The target is a methyltransferase type 12 domain-containing protein from Nocardiopsaceae.

Target sequence: MSPTPHPSSGPARTWWNPTLVKHGYRTLVVKGTYPLLWGCHERHVLGLHYNGVQDGDTVLEIGSADGGHLDRIDRQDLTVHLMDVNADLLHDTATRLARYRPVLHHTSALEKFPLAENSMDSVVLSMVMHCLPGNSITDKAIVFDHVARVLRPGGRFVGATVLTHGVDHHPLSRAGLILLNRQGVFSNRGDSLDDLTHALQDRFDDVTIAVVGRVALWQVRGR

Starting binder sequence: MSLDDFDFDLFRHQRIRILTNTPDGRRSGELDVYEVDPPLLSRDFSDADVYALWDIILSRADAGIDEPQRVTFYSPDTGRPLADFTIRRVRR

Computed backbone of the complex, before any changes:
């Protein structure tokens, strides 16, 4: 222990705590920084996800930051599965979606999903990819392999991510990328539109990608 | 000004790119690129208005267009015009 130890009960500044900063930045990305840094109002994400999730679907939502998307898109008779590595977020989302009595999966998106092949009518991966460990979409694309396995033929996979390359950044959004990657909140230094496009085309049919600001939103079909 | 007001004012003239299959995309596996040039978005949009707007935009891109199209978007709830946008193909 070469540096001065932090006192456990002192009046030290707590905003340097990496765990608190990481949680705070995730909340800001979902709630406060969508329009400011990334040029994509949350309503656009809701609109694309509304097209992807249909009434009566068995749906898997991966990485629900606040669980608001499925609750807000006004779909009926869903069978809901929730997946997240953060148990607190998983339970908060389950509470918000209590009327569906969701099935909870405390599992990383980078690991094999604890779900049967061809069991999901739709899958949602919204604002997660840029936070997954790895340098690029290609490094993280195993998530798409896991999605493809559980998604029924003709099922819909929708998602959104903040891209670093293949989209336009202004100086403020560039600074935001640098800061969030240094803090470990993002891991998207190599995330590019081309790699996203190729990874989706390799695994899915009917690929559509909308770029709004620095955010790519996609809708694709299971094979 | 709120964060919503700031986003609306700062980015309202931002072009949207859409990469999608064309009618020929099944044969080639290539994606065409379309640009949507939204004029001004009203802050009076409901979530349902946004859902309907995206459905129109995606259906026009999916149909495959050769000439620029001017589209007036009408609210499904009120029937009033909320946006006027152009969609065009930008890859040949």
């Amino acid at each position: 222990m070469s540096p001065t130890p932090h006192p456990s009960s002192g009046p030290a500044r707590t905003w340097w705590n990496p765990t608190l900063v990481k949680h705070g930045y995730r909340t800001l990305v979902v709630k406060g920084t969508y329009p400011l840094l990334w040029g994509c109002h949350e309503r656009h994400v809701l609109g694309l996800h509304y097209n992807g999730v249909q009434d009566g679907d068995t749906v898997l939502e991966i990485g629900s930051a606040d669980g608001g998307h499925l609750d807000r898109i006004d779909r009926q008779d869903l069978t809901v599965h929730l997946m997240d590595v953060n148990a607190d977020l998983l339970h908060d989302t389950a509470t918000r979606l209590a009327r569906y009595r969701p099935v909870l999966h405390h599992t990383s998106a980078l690991e094999k999903f604890p779900l049967a092949e061809n069991s999901m009518d739709s899958v949602v991966l919204s604002m997660v990819m840029h936070c997954l460990p790895g340098n690029s979409i290609t490094d993280k694309a195993i998530v798409f392999d896991h999605v493809a396995r559980v998604l029924r033929p003709g099922g819909r996979f929708v998602g959104a991510t903040v891209l670093t390359h293949g989209v336009d950044h202004h100086p403020l959004s560039r600074a935001g990328l640098i800061l969030l990657n240094r803090q470990g909140v993002f891991s998207n230094r190599g995330d590019s539109l081309d790699d996203l496009t190729h990874a989706l085309q390799d695994r899915f049919d009917d690929v559509t990608i909308a770029v709004v600001g620095r955010v790519a939103l996609w809708q694709v079909r299971g094979r | 000004m709120s964060l919503d007001d700031f986003d609306f004012d700062l980015f309202r003239h931002q072009r949207i790119r859409i990469l999608t299959n064309t009618p020929d995309g099944r044969r080639s596996g290539e994606l065409d690129v379309y640009e949507v040039d939204p004029p001004l978005l009203s802050r009076d949009f409901s979530d349902a208005d946004v859902y309907a707007l995206w459905d129109i935009i995606l259906s026009r891109a999916d149909a495959g267009i050769d000439e620029p199209q001017r589209v007036t978007f009408y609210s499904p709830d009120t029937g009033r015009p909320l946006a006027d946008f152009t969609i065009r193909r930008v890859r040949r």

None of these binders has been made or assayed, so every structure and every effect on binding is a computed prediction.

The variant L41F/D47Q/L58R is predicted to bind much more weakly than the starting binder, which serves as the template. In the template, D47 forms a salt bridge with target R72, and L58 rests against target L48. Glutamine removes the complementary charge, while arginine brings a charge to a hydrophobic contact. Either could be costly, but the variant cannot be placed reliably on the target, so its own contacts are unknown.

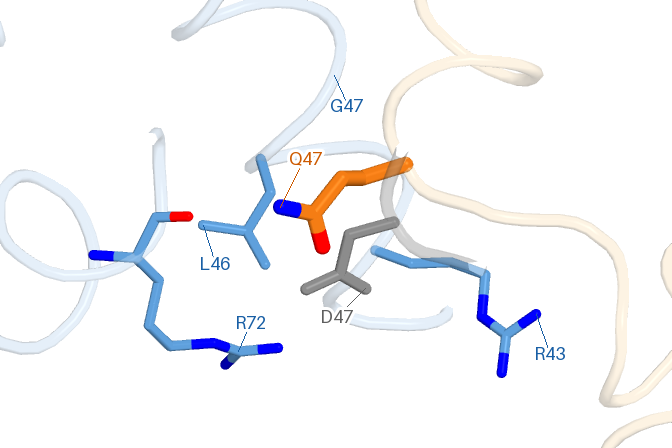
D47Q is overlaid on the template's pose near target R43, L46 and R72, with the old side chain gray, the new one orange and target residues blue. Here and below, any dashes link polar atoms that lie close in one sampled model; the text follows the consensus of the predictions, so the two can differ.

D7A/N21K/P23K/Y51F is expected to enhance affinity, and it becomes the template. In the binder's second helix, F51 gives up tyrosine's hydrogen bond to the backbone of target R72 but still lies against target L46, G47 and Y50, suggesting that the ring matters more than the hydroxyl. A7 keeps the contact with target P35, and the two loop lysines make little or no contact. The gain cannot be assigned to any one edit.

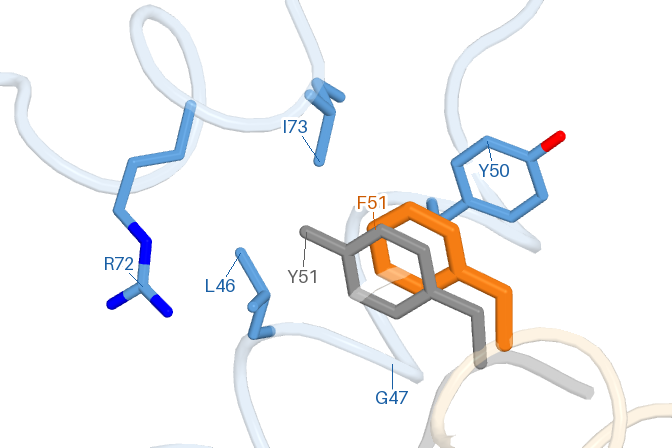
Y51F is shown with target L46, G47, Y50, R72 and I73.

With F8G/D55E/L58E, predicted binding is far weaker. Glycine removes the first-helix ring that meets target H41 and may also loosen that helix. E58 loses leucine's slight contact with target T208, whereas E55, like the aspartate before it, only grazes target N51.

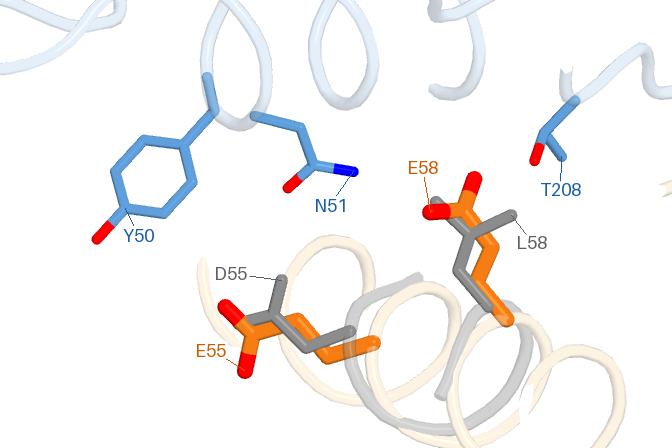
L58E and D55E appear beside target Y50, N51 and T208.

A7L/R17K/L41A is expected to reduce affinity sharply, although L7 adds a contact with target L36. In the binder's first strand, R17 hydrogen-bonds to the backbone of target G166 and lies along target V211. Lysine, lacking the broad guanidinium group, keeps only the backbone pairing with V211. Binder T20 also loses its hydrogen bond to target T208, and binder G29 and L31 release target Q201, so the cost may be spread along the interface.

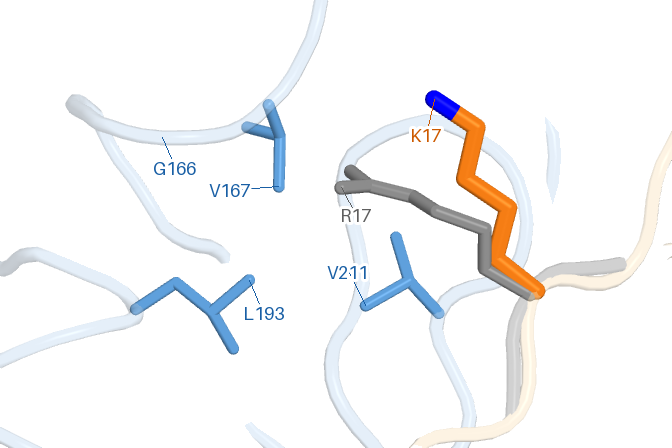
R17K is shown with target G166, V167, L193 and V211.

D4Y/F8A/L19G/F45Y is predicted to bind much more weakly. G19 and Y45 preserve their backbone hydrogen bonds to target I209 and R43, respectively, but Y4 and A8 make no lasting contact with target H41. Flexible glycine may also unsettle the first strand, consistent with R17 losing its packing against target V211 and T20 its bond to target T208.

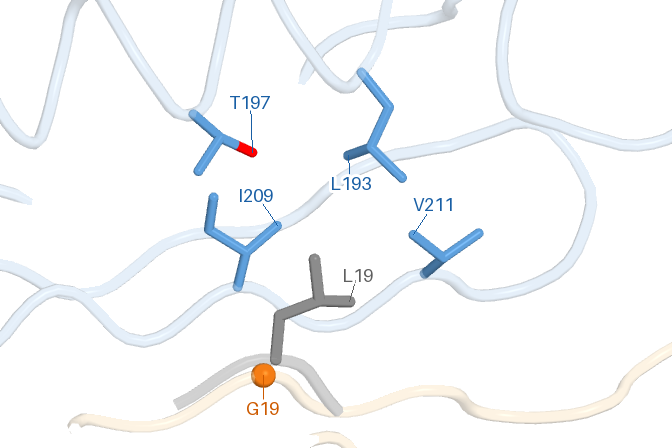
L19G appears near target L193, T197, I209 and V211.

For L10F/F11P/L19T/D55E, the prediction is much weaker binding, with no dependable bound arrangement. The template's F11 nestles against target P35, L36 and G39. Proline removes that ring and, having no backbone amide hydrogen, may distort the first helix, though the other edits could contribute.

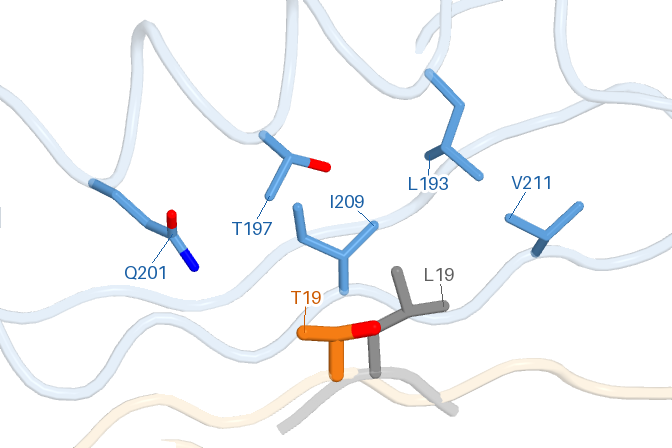
L19T is shown with target L193, Q201, I209 and V211.

F11Y/R43K/L53F is predicted to bind more tightly, and all three edits pass into the template. Y11 stays against target L36 and G39, exchanging the contact with target P35 for a hydrogen bond to the L36 backbone. Binder K43 only brushes target R43, and position 53 has no lasting target contact before or after. The new bond is thus a plausible, though unisolated, source of the gain.

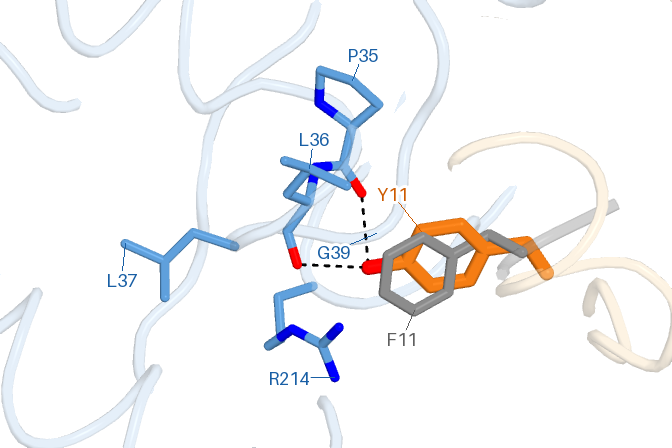
F11Y appears beside target P35, L36 and G39.

V50T/D55M/D62A is expected to reduce affinity greatly, and its position on the target is uncertain. Binder V50 normally leans on target R43. Threonine is similar in shape but more polar, which may suit that contact less well. The two replaced aspartates have little or no contact with the target, so the contacts do not readily explain so large a loss.

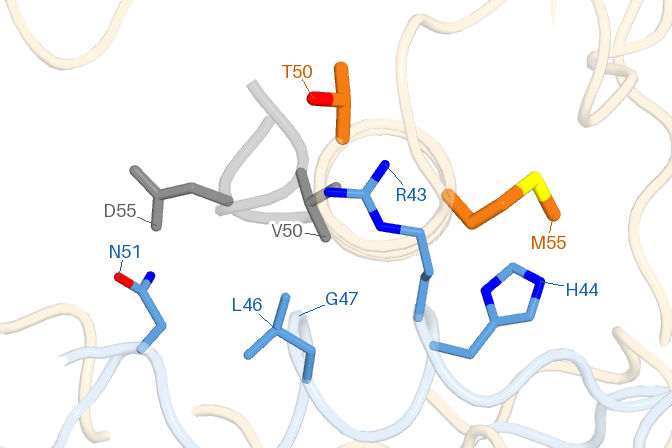
V50T and D55M are overlaid on the template's pose near target R43 and N51.

The edits I18L/L41F/L58F give far weaker predicted binding. Locally they look favorable: L18 settles against target A210, F41 still meets target H44, and F58 reaches target T208 and Q219. Elsewhere, however, the binder loses R17's packing with target V211, T20's bond to target T208 and L31's contact with target Q201. The new side chains may gain their contacts by displacing the first strand.

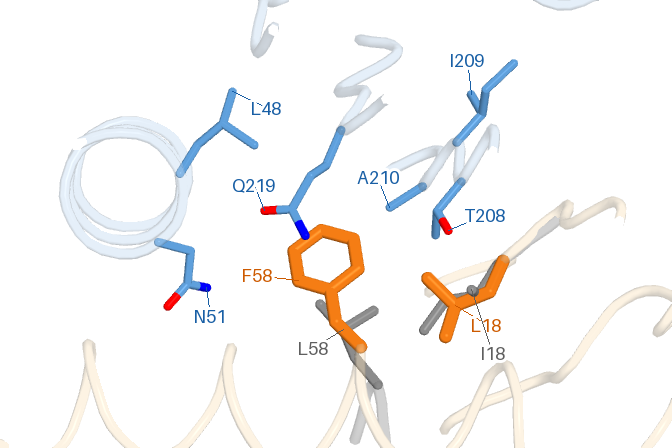
L58F and I18L are shown with target L48, T208, A210 and Q219.

L3F/A7H/Y11D/V50A leaves predicted affinity about the same, and the template is retained. D11 loses all of tyrosine's contacts, while H7 sits more firmly against target P35 and A50 still meets target R43. Either the contacts of Y11 are dispensable or the accompanying edits compensate for them.

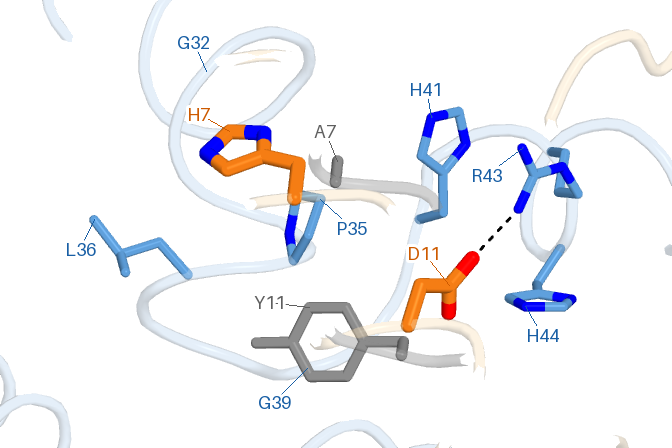
Y11D and A7H appear near target P35, L36, G39 and H41.

F6W/I16Q/T20S is predicted to bind far more weakly, and no reliable complex emerges. In the template, F6 covers target L36, I16 meets target V212, and T20 both touches and hydrogen-bonds to target T208. Glutamine is a polar partner for valine, serine lacks threonine's methyl group, and tryptophan needs more room, so all three are possible causes.

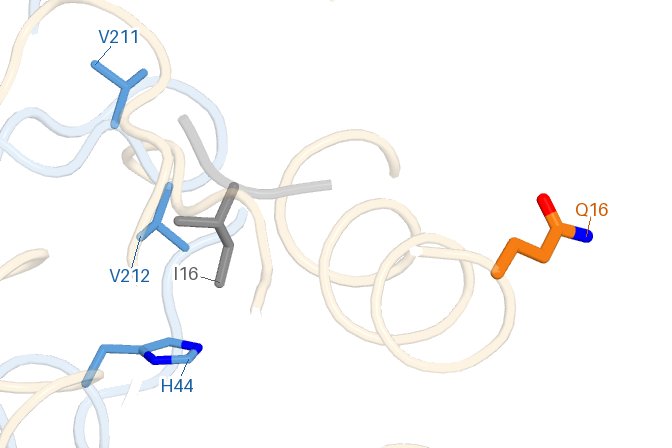
I16Q is overlaid on the template's pose near target H44, V211 and V212.

With Y11I/K21R/K43M/F51Q, affinity is expected to fall steeply, and the binding geometry is unresolved. The template's F51 occupies a largely nonpolar patch formed by target L46, G47, Y50, N51 and I73. A polar amide probably replaces the ring poorly there. Isoleucine at position 11 also lacks a side-chain group to bond with the backbone of target L36.

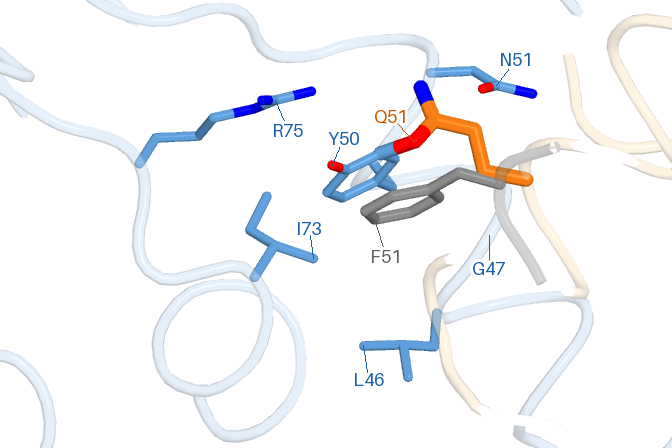
F51Q is shown among target L46, G47, Y50, N51 and I73.

Y11N/L19Y/F45W/R70D is predicted to bind about as tightly as the template and is not carried forward. Y19 keeps its backbone pairing and adds packing against target L193, I209 and V211, while N11 hydrogen-bonds to the backbone of target P35. Losses may offset these gains: W45 lacks the backbone bond to target R43, and R17 gives up its bond to target G166 and its packing with V211.

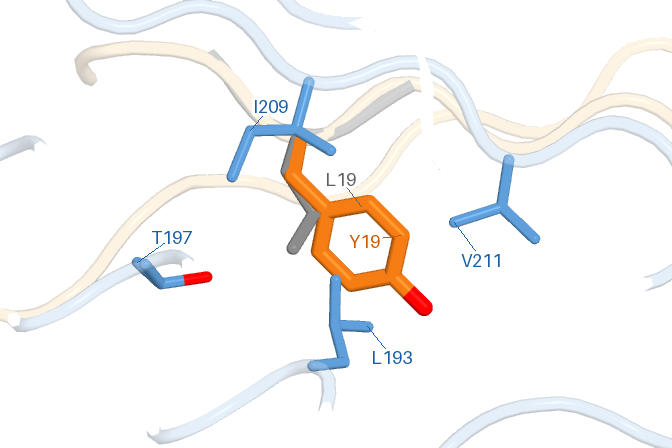
L19Y appears beside target L193, T197, I209 and V211.

F8W/I16V/F51M is expected to reduce affinity. M51 still touches target L46, Y50 and I73 but no longer G47 or N51, suggesting that a flexible hydrophobic chain only partly substitutes for a flat ring. W8 also loses target H41, whereas V16 remains against target V212.

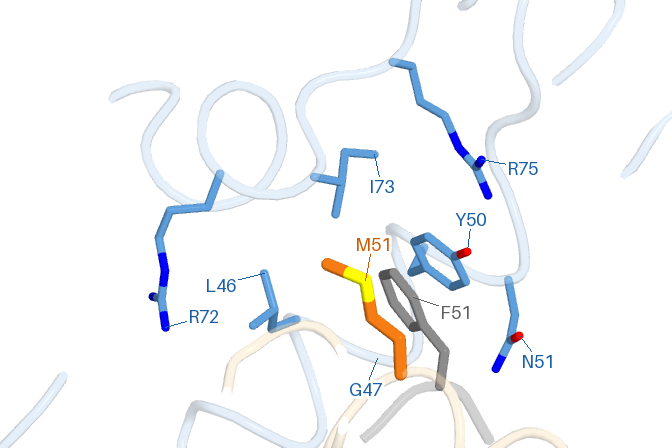
F51M is shown among target L46, G47, Y50, N51 and I73.

For F8V/I18P/L19F/F51K, predicted binding is much weaker, and the variant has no trustworthy placement. Lysine would bring a charge to the patch around target L46 and I73. Proline may distort the binder's first strand just beside its backbone pairing with target I209, and V8 lacks the ring that meets target H41.

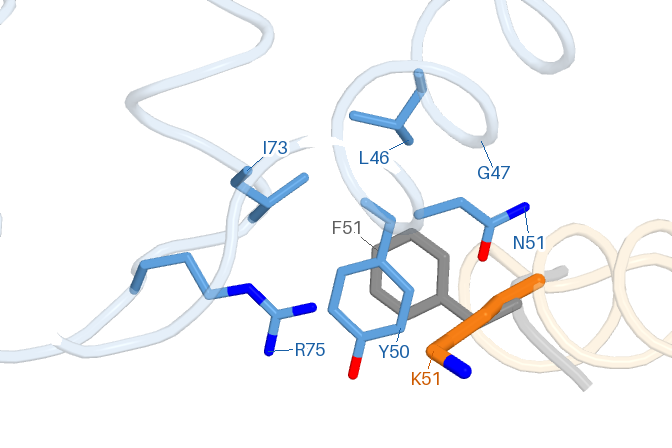
F51K appears near target L46, Y50, I73 and R75.

F8W/L19K/L40Y/F51V is predicted to bind much more weakly. The small V51 retains only target Y50 from the patch that phenylalanine covers, a likely contributor to the loss. New contacts do not rescue the variant, although W8 now meets target H41 and R43, K19 reaches target L193, and Y11 bonds to target H44.

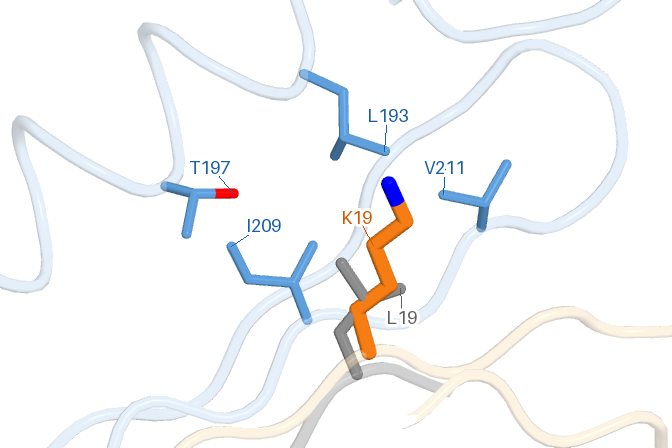
L19K is shown with target L193, T197, I209 and V211.

Y11R/Q14D/I18F is expected to reduce affinity greatly, leaving the bound arrangement in doubt. In the template, Y11 and Q14 hydrogen-bond to the backbones of target L36 and G39, respectively. Aspartate cannot donate a side-chain hydrogen bond as glutamine can, arginine adds charge beside a leucine, and F18 may crowd target A210. These possibilities cannot be separated.

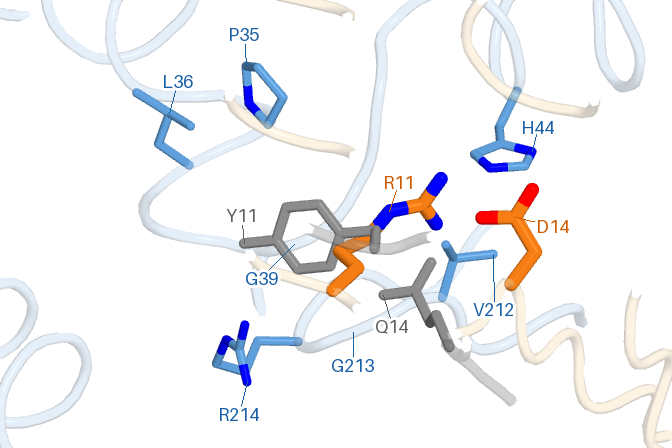
Y11R and Q14D are overlaid on the template's pose near target P35, L36, G39 and G213.

The best design by prediction is the template carrying D7A/N21K/P23K/Y51F and F11Y/R43K/L53F.

Final binder sequence: MSLDDFAFDLYRHQRIRILTKTKDGRRSGELDVYEVDPPLLSKDFSDADVFAFWDIILSRADAGIDEPQRVTFYSPDTGRPLADFTIRRVRR

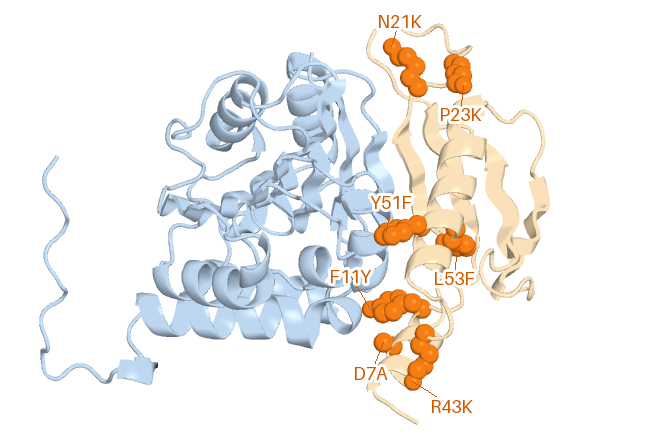
The whole complex shows the target in pale blue and the binder in pale orange, with side chains that differ from the start as orange spheres.

The predictions favor a binder that holds this target in three places. Its second helix sets phenylalanine at position 51 against target L46, G47, Y50 and I73; variants with methionine, valine, glutamine or lysine there all fare worse, though always alongside other edits. Nearby, acidic D47 pairs with target R72, and W54, which is never varied, bonds to target H44 and lies against target L48 and A210.

The binder's first strand pairs its backbone with target I209 and V211, supported by hydrophobic I16 against target V212, R17 reaching target G166, and T20 bonding to target T208. Its first helix presents aromatic F6 and F8 to target L36 and H41, while Y11 and the nearby Q14 bond to the target backbone. Positions 11 and 19 allow some variety, since aspartate or asparagine at 11 and tyrosine at 19 occur in variants with little predicted change.

The predictions argue against glycine or proline in the first helix and strand, polar side chains at positions 16 and 51, and charged or bulkier replacements for L58. They also disfavor gaining local packing at the expense of the hydrogen bond between binder T20 and target T208.